# Designing an antibody Fv against a bacterial cyclase

The target is a bacterial cyclase, possibly a single domain of it: MYRIIVTAEVEDAKKWEKGFRTHGDLFRDQTITALHFTVTKQNEACLYIECDDADTYFKLMDSDATAKAMKFDGVKRETVKIYQLDKVFDL

The starting Fv, numbered sequentially along each chain: VH: QVQLVQSGAEVKKPGASVKVSCKVSGYTLTDYDIHWVRQAPGKGLEWMGGFYTKIDDLIYAQKFQGRVTMTEDTSTDTAYMELSSLRSEDTAVYYCATLGSDEELPGAFDPWGRGTLVTVSS VL: QSALTQPPSASGSPGQSVTISCTGTSSDVGLIGYLSWYQQHPGKAPKLMIYEVSKRPSGVPDRFSGSKSGNTASLTVSGLQAEDEADYYCSSSSRFQGTSVFGTGTKVTVL

Predicted structure:
């Protein structure tokens, strides 16, 4: 299991969330098993993602299907940052 | 095998504009994602922008935003790159190249045009 | 926009191997997208040598190989020949960010 953070600016928070919630099949193809997110009134989106296969996830993130979804949702794609969480602080 | 045929060398003064052409020879322009890359003398390759035809998108590199315009003429199968407000540091060889699809050479530039030298001098 | 860092030069004698690195940063999309390598002789357009990190297009000799570890990709030229003397660039293309970036370039000299 892999843990990933994605951050981006969006054109409009309401439009983004409406479109974002329609991509369930794409997210399953990306091997996403859990997806938690927020979007702010300042048009900032932040996602926490768990996936089974990081190689498939990253390959499909760079696919035509994912690029179309981001364009449809009004993501400012030049602002997207992706972090794979690889460190643990045990409490 | 697709070929990209570029227009000839140009000499421009500072403040002018230049428009470089790139003809897709023997094939249909809209089957290809045409991108533009420049190289100043003695310097590295610099991506300027291009078309992503399958997602109906045109992206410019941030450095050139506001000065570059990329267009396509499907009746002549020719792509164009126009750079305005030219400065001496815009002296470079300007290449067109095809960005590969998910199915063929994904994310790779192949083929390339031979390049067009643009010289900006006072 | 991000940059990919390469050493400015590398050299080897005929028959030896040369390895060129290409490093992105953790905030950089450069090594998350599709990674490719280009050879450029003076006065010529770049030629695709490696795509998808390690794949060779038709016509590229198998002495050219690519690999990736973390944020660093490598191009290895084994059995170095005089014709391998050229500039080499890595590139990363990200369709979801809609950007492409080239590395800073490495001049390979054959001694």
């Amino acid at each position: 299991m892999y843990r990933i953070i994605v951050t981006a600016e969006v054109e409009d928070a309401k439009k983004w969330e409406k479109g974002f919630r329609t991509h369930g099949d794409l997210f399953r193809d990306q091997t996403i098993t859990a997806l938690h997110f927020t979007v702010t009134k300042q048009n900032e989106a932040c996602l926490y993602i768990e996936c089974d296969d990081a190689d498939t996830y990253f390959k499909l993130m760079d696919s035509d299907a994912t690029a179309k979804a981001m364009k449809f949702d009004g993501v400012k794609r030049e602002t997207v940052k992706i972090y794979q969480l690889d460190k643990v602080f045990d409490l | 095998q697709v070929q990209l045929v570029q227009s000839g060398a140009e000499v421009k003064k500072p403040g002018a504009s230049v428009k470089v052409s790139c003809k897709v020879s023997g094939y249909t322009l809209t089957d290809y994602d045409i991108h533009w890359v420049r190289q100043a003398p003695g310097k590295g390759l610099e991506w300027m922008g291009g078309f992503y035809t399958k997602i109906d998108d045109l992206i410019y590199a941030q450095k050139f935003q506001g000065r570059v315009t990329m267009t396509e003429d499907t009746s002549t199968d020719t792509a164009y790159m126009e750079l305005s407000s030219l400065r001496s540091e815009d002296t470079a060889v300007y290449y067109c190249a095809t960005l590969g699809s998910d199915e063929e050479l994904p994310g790779a530039f192949d083929p390339w045009g031979r390049g067009t030298l643009v010289t900006v001098s006072s | 926009q991000s940059a990919l860092t390469q050493p400015p030069s590398a050299s080897g004698s005929p028959g030896q191997s040369v390895t060129i690195s290409c490093t992105g940063t953790s905030s950089d999309v450069g090594l998350i997208g599709y990674l490719s390598w280009y050879q450029q002789h003076p006065g010529k357009a770049p030629k695709l040598m490696i795509y998808e990190v390690s794949k060779r297009p038709s016509g590229v000799p198998d002495r050219f190989s690519g690999s990736k570890s973390g944020n660093t990709a490598s191009l290895t030229v084994s059995g170095l020949q005089a014709e391998d003397e050229a500039d080499y660039y890595c590139s990363s293309s990200s369709r979801f960010q809609g950007t492409s970036v080239f590395g800073t370039g490495t001049k390979v000299t054959v001694l």

All structures and binding outcomes here come from computational prediction, and none has been measured in an assay.

1. We begin with VL G30M/Y34N, which is expected to enhance affinity and becomes the reference, the best design so far. VL Tyr34 rests against target Asp62, whereas the smaller Asn hydrogen-bonds to it, a natural fit for a carboxylate. VL position 30 makes no lasting contact as Gly or Met, but neighboring VL Leu31 now reaches target Phe58. The new hydrogen bond is a plausible cause, though neither edit is tested alone.

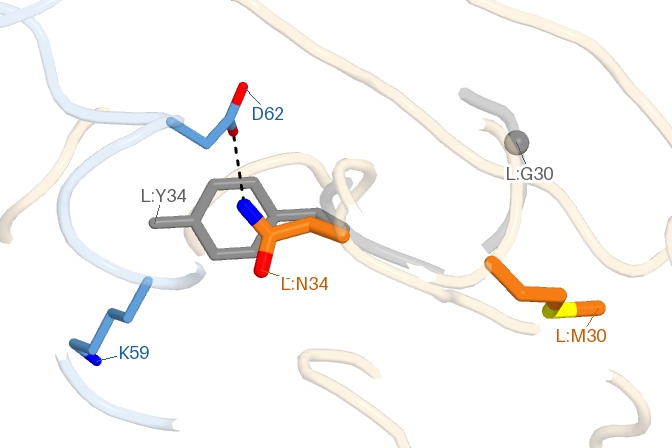
VL Y34N and G30M with target Lys59 and Asp62, showing old side chains in gray, new ones in orange and target residues in blue. Each close-up shows one of several predicted models, with close polar atoms joined by dashes; the discussion ignores those that don't recur across predictions.

2. VH D57Q/VL L31E is expected to reduce affinity, so the reference stands. VH Asp57 forms salt bridges with target Lys71 and Arg77, and VL Leu31 lies against target Phe58. The edits remove a complementary charge and put a carboxylate where a hydrophobic side chain sat. Either could hurt, but the variant cannot be placed reliably on the target, so its contacts are unknown.

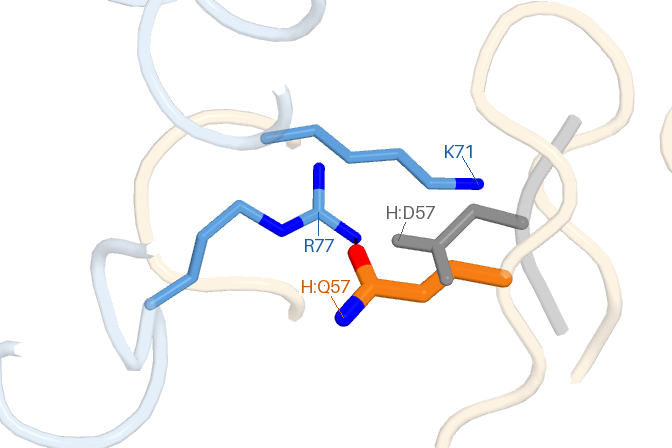
VH D57Q with target Lys71 and Arg77.

3. With VH I55Q/VL F96Y, expected affinity is essentially unchanged, and we keep the reference. VH Gln55 preserves the Ile's contacts with target Ala67, Lys68 and Lys71, and hydrogen-bonds to target Asp64. VL Tyr96 gives up target Met61 and Thr66 for side-chain contact with Asp62 and Ile82, while VL Leu31 and Ile32 lose hydrophobic contacts. Gains and losses may simply cancel.

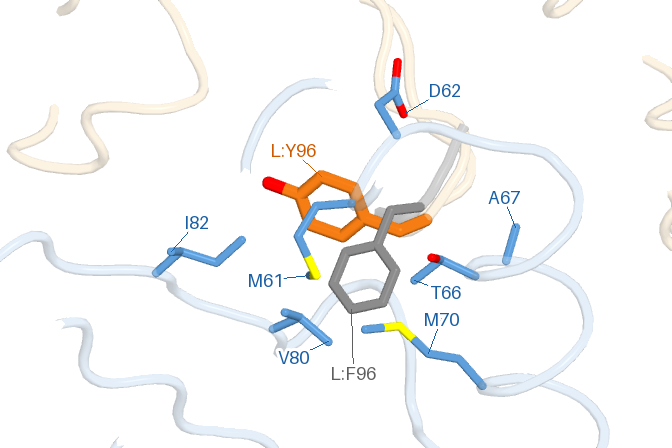
VL F96Y with target Met61, Asp62, Thr66, Ala67, Met70, Val80 and Ile82.

4. The single edit VL F96I is expected to enhance affinity, giving us a new reference. Like Phe, this CDR-L3 Ile sits among target Met61, Thr66, Met70 and Val80, but it also reaches Ala67. Its backbone hydrogen bond moves from target Asp62 to Arg77. We can infer that a compact, branched side chain fits this largely hydrophobic patch better than a flat ring.

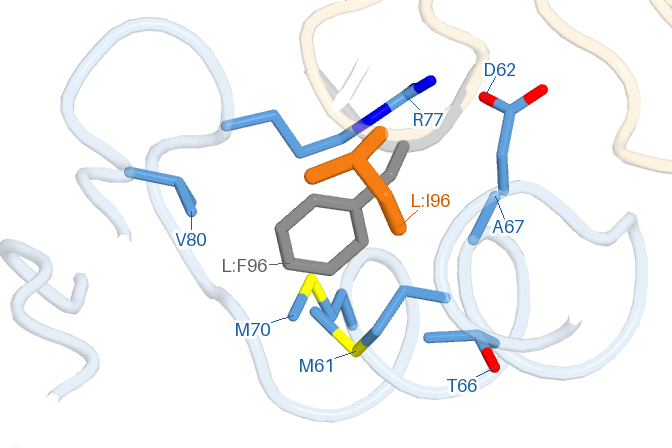
VL F96I with target Met61, Asp62, Thr66, Ala67, Met70, Arg77 and Val80.

5. VH D57Q/VL L31E returns on this new reference, is again expected to reduce affinity, and is dropped. This time we can read the contacts. VH Gln57 offers only a hydrogen bond to target Arg77 in place of the salt bridges to Lys71 and Arg77, and VL Glu31 loses target Phe58. Both losses probably matter, but we cannot apportion them.

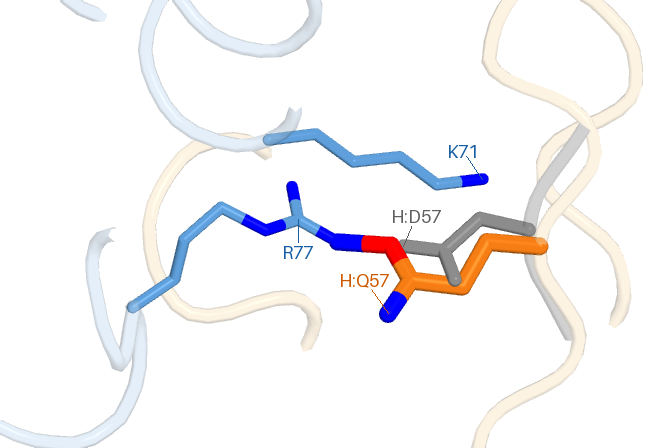
VH D57Q with target Lys71 and Arg77.

6. Next comes VL R95F/Q97R, which is expected to enhance affinity and takes over as the reference. VL Phe95 forfeits the Arg's salt bridge to target Asp64, but lies along target Asp62, Ser63 and Asp64 and keeps its backbone hydrogen bonds to Asp62 and Arg77. VL Arg97, like Gln, bonds to the backbone of target Val80. Meanwhile VL Gly33, Ser94 and Ile96 gain hydrogen bonds to target Asp62, and VL Asn34 loses its own. The pair may seat CDR-L3 more snugly, outweighing the lost charge pairing.

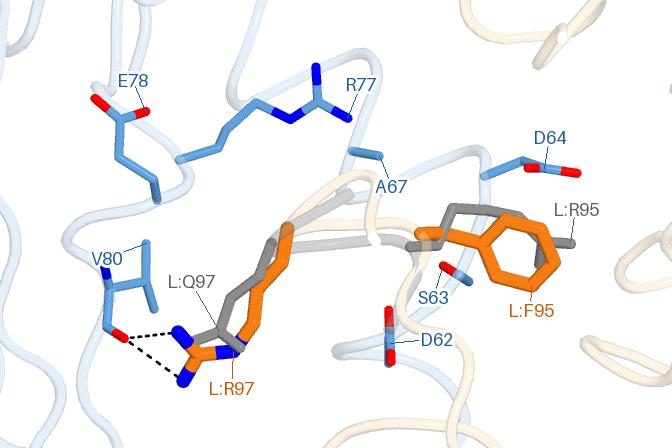
VL R95F and Q97R with target Asp62, Ser63, Asp64, Ala67, Arg77, Glu78 and Val80.

7. VH S101T/VL S94T leaves expected affinity about level and is not adopted. VH position 101 only grazes target Asp64 with either side chain. VL Thr94 loses the Ser's hydrogen bond to target Asp62 despite retaining a hydroxyl, so that bond alone does not appear decisive.

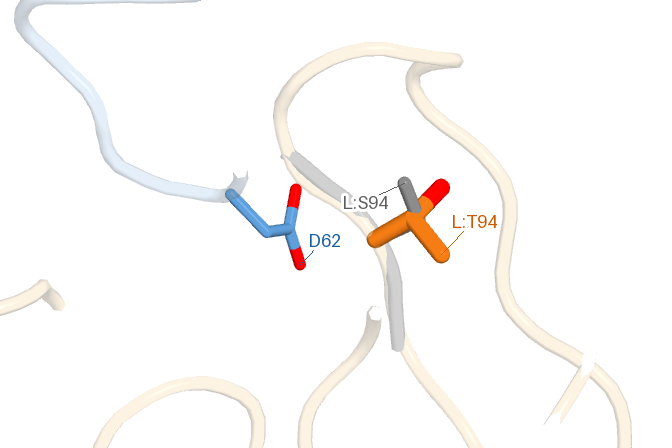
VL S94T with target Asp62.

8. The reversion VL I96F is expected to reduce affinity sharply, and Ile stays. The ring picks up target Val80 but loses Ala67 and the backbone hydrogen bond to Arg77. VL Gly33 also loses its bond to target Asp62, and a new salt bridge from VH Lys54 to target Asp64 evidently does not compensate. This isolated edit supports our inference that the patch prefers the more compact shape.

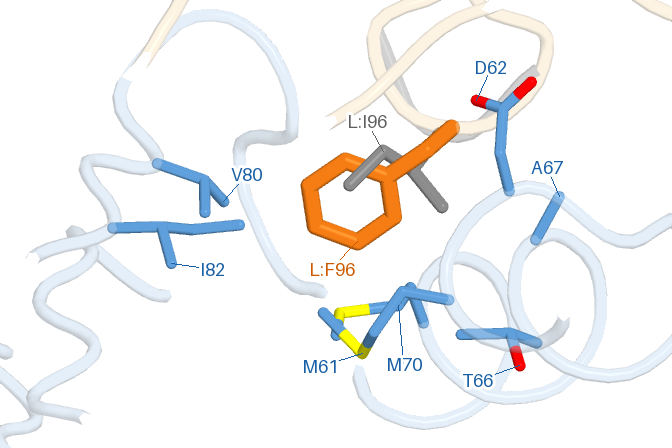
VL I96F with target Met61, Asp62, Thr66, Ala67, Met70, Val80 and Ile82.

9. For VL K55L, we expect little change in affinity, and the reference remains. In CDR-L2, VL Lys55 sits near the like charge of target Lys59. Leu removes that pairing but finds no stable contact of its own. The repulsion is probably mild, since flexible lysines can turn toward solvent.

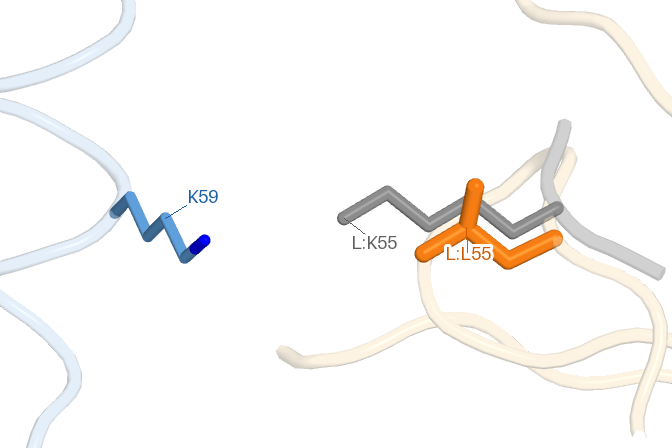
VL K55L with target Lys59.

10. VL L31S/G98Y is expected to reduce affinity greatly and is set aside. VL Leu31 covers target Phe58 and Ile82, which the small, polar Ser hardly reaches. VL Tyr98 presses against target Arg77, where Gly made only glancing contact. The binder shifts, and VH Ile55 loses target Asp64, Ala67 and Lys71. Lost hydrophobic contact, added bulk or both could be responsible.

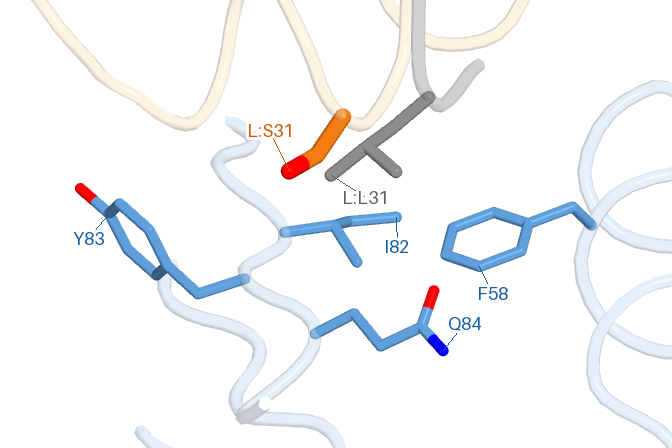
VL L31S with target Phe58, Ile82, Tyr83 and Gln84.

11. A large reduction in affinity is expected from VH D57S/D102N, so neither edit goes forward. VH Ser57 trades the salt bridges with target Lys71 and Arg77 for a hydrogen bond to Arg77. In CDR-H3, VH Asn102 relieves a like-charge pairing with target Asp64 and still bonds to its backbone, though it no longer nestles against that residue. The salt bridge from VL Glu52 to target Lys59 also disappears. Losing the charge at VH position 57 is a likely contributor, as in the Gln variants.

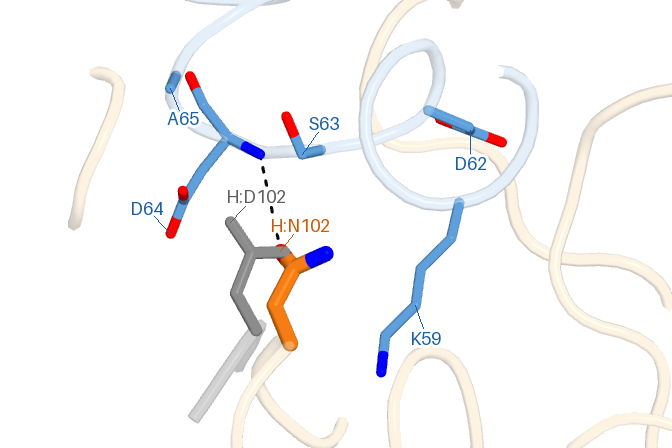
VH D102N with target Lys59, Asp62, Ser63, Asp64 and Ala65.

12. VH I55A/VL S93P is expected to reduce affinity steeply, and the reference holds. In CDR-H2, VH Ile55 leans on target Asp64 and Ala67 and makes a backbone hydrogen bond to Lys71, while Ala merely brushes them. VH Asp102 also loses its bond to target Asp64. VL position 93 is marginal to the interface either way, but Pro could distort CDR-L3, so the shorter side chain may be only part of the explanation.

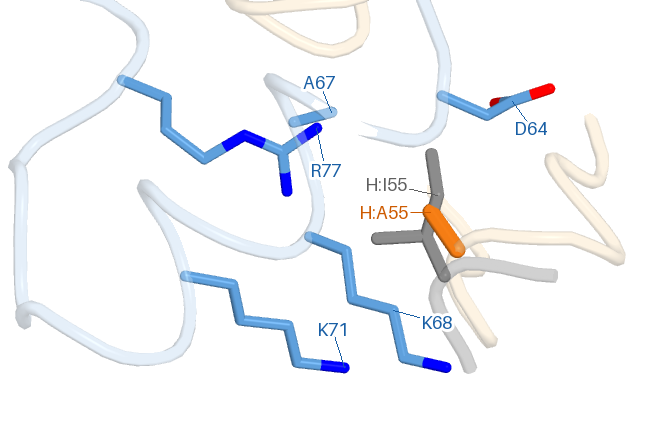
VH I55A with target Asp64, Ala67, Lys68, Lys71 and Arg77.

13. With VL F95L/I96S, we expect affinity to be much reduced, and the variant is discarded. In the reference, these residues together cover target Met61 through Asp64, along with Thr66, Ala67 and Met70. Leu offers less surface than Phe, and Ser is poorly suited to a methionine-lined patch. No dependable binding geometry emerges, so this reasoning rests on the old contacts alone.

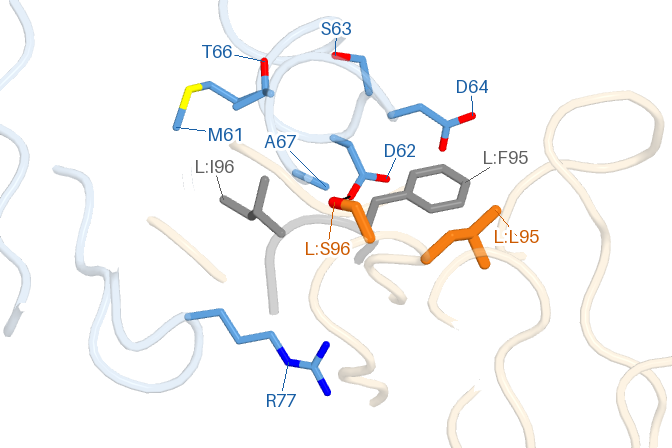
VL I96S and F95L with target Met61, Asp62, Ser63, Asp64, Thr66, Ala67 and Arg77.

14. VL D28L/R97V is expected to reduce affinity substantially and is not kept. VL Leu28 gains contact with target Ile82, which Asp only skims, but VL Val97 cannot supply the Arg's hydrogen bond to the target Val80 backbone. CDR-H2 rearranges too: VH Lys54 gains salt bridges to target Asp62 and Asp64, while VH Ile55 and Asp56 lose contacts along the target helix. Losing the bond to Val80 may let the Fv slip.

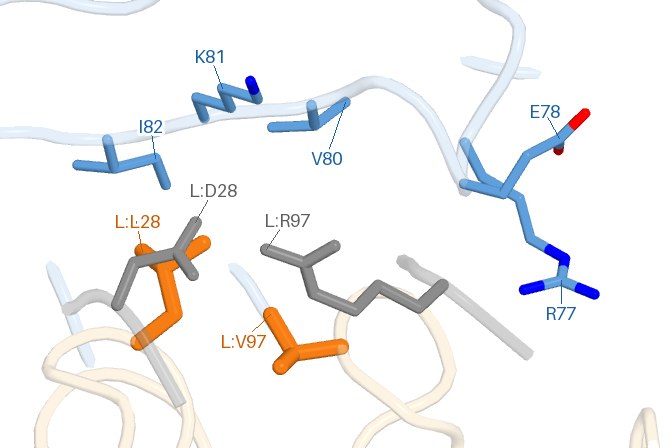
VL D28L and R97V with target Arg77, Glu78, Val80, Lys81 and Ile82.

15. On its own, VL S94G is expected to reduce affinity, so Ser is retained. Gly loses the hydrogen bond to target Asp62, and VL Gly33 loses its bond as well. Because the Thr variant gives up the Ser94 bond without a clear penalty, the cost here may come from added loop flexibility or that second loss.

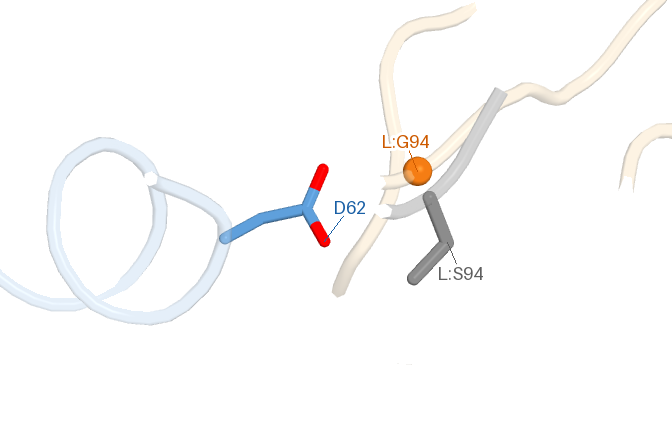
VL S94G with target Asp62.

16. VH I55H/VL L31W is expected to reduce affinity, leaving the reference in place. VH His55 keeps the Ile's contacts, reaches target Lys68 and hydrogen-bonds to target Asp64. VL Trp31, however, loses target Phe58 and Ile82, and VL Gly33 lets go of target Asp62. The contacts point toward a poorly fitting Trp, although the edits are not separated.

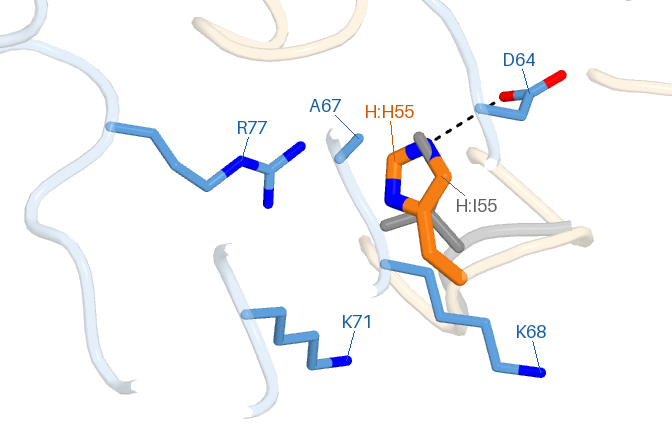
VH I55H with target Asp64, Ala67, Lys68, Lys71 and Arg77.

The best design overall is variant 6, carrying VL G30M/Y34N/R95F/F96I/Q97R: VH: QVQLVQSGAEVKKPGASVKVSCKVSGYTLTDYDIHWVRQAPGKGLEWMGGFYTKIDDLIYAQKFQGRVTMTEDTSTDTAYMELSSLRSEDTAVYYCATLGSDEELPGAFDPWGRGTLVTVSS VL: QSALTQPPSASGSPGQSVTISCTGTSSDVMLIGNLSWYQQHPGKAPKLMIYEVSKRPSGVPDRFSGSKSGNTASLTVSGLQAEDEADYYCSSSSFIRGTSVFGTGTKVTVL

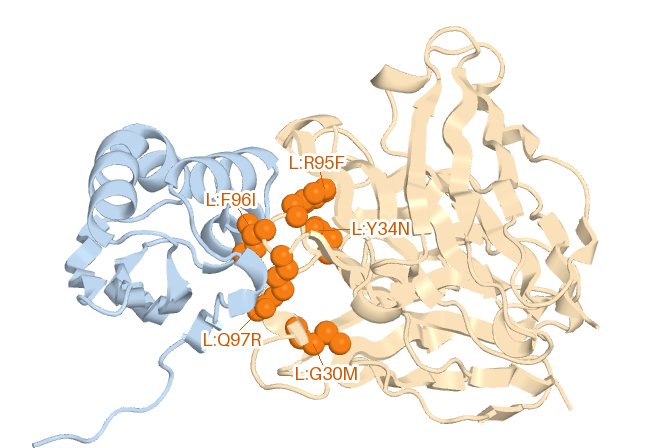
The whole final complex, with the target in pale blue, the binder in pale orange and side chains that differ from the start as orange spheres.

This design is expected to have much higher affinity than the starting Fv, though its predicted interface carries only moderate confidence.

So what does this target want? The predictions favor an interface centered on CDR-L3. The clearest preference is Ile over Phe at VL position 96, against target Met61, Thr66, Ala67 and Met70. Beside it, they favor VL Phe95 along target Asp62 to Asp64, a hydrogen-bond donor such as VL Arg97 for the Val80 backbone, and Ser or Thr at VL position 94.

Around that core, the evidence comes from paired edits and is less certain. It favors VH Asp57 facing target Lys71 and Arg77, VL Leu31 against target Phe58 and Ile82, and a side chain at VH position 55 long enough to reach target Asp64 and Ala67.

The predictions disfavor neutralizing VH Asp57, replacing VL Leu31 with a polar or very bulky residue, shrinking VL Phe95 and Ile96 together, and putting Gly at VL position 94. Removing a like-charge pairing or adding a salt bridge brings no dependable benefit, and shape and backbone hydrogen bonding appear to matter at least as much.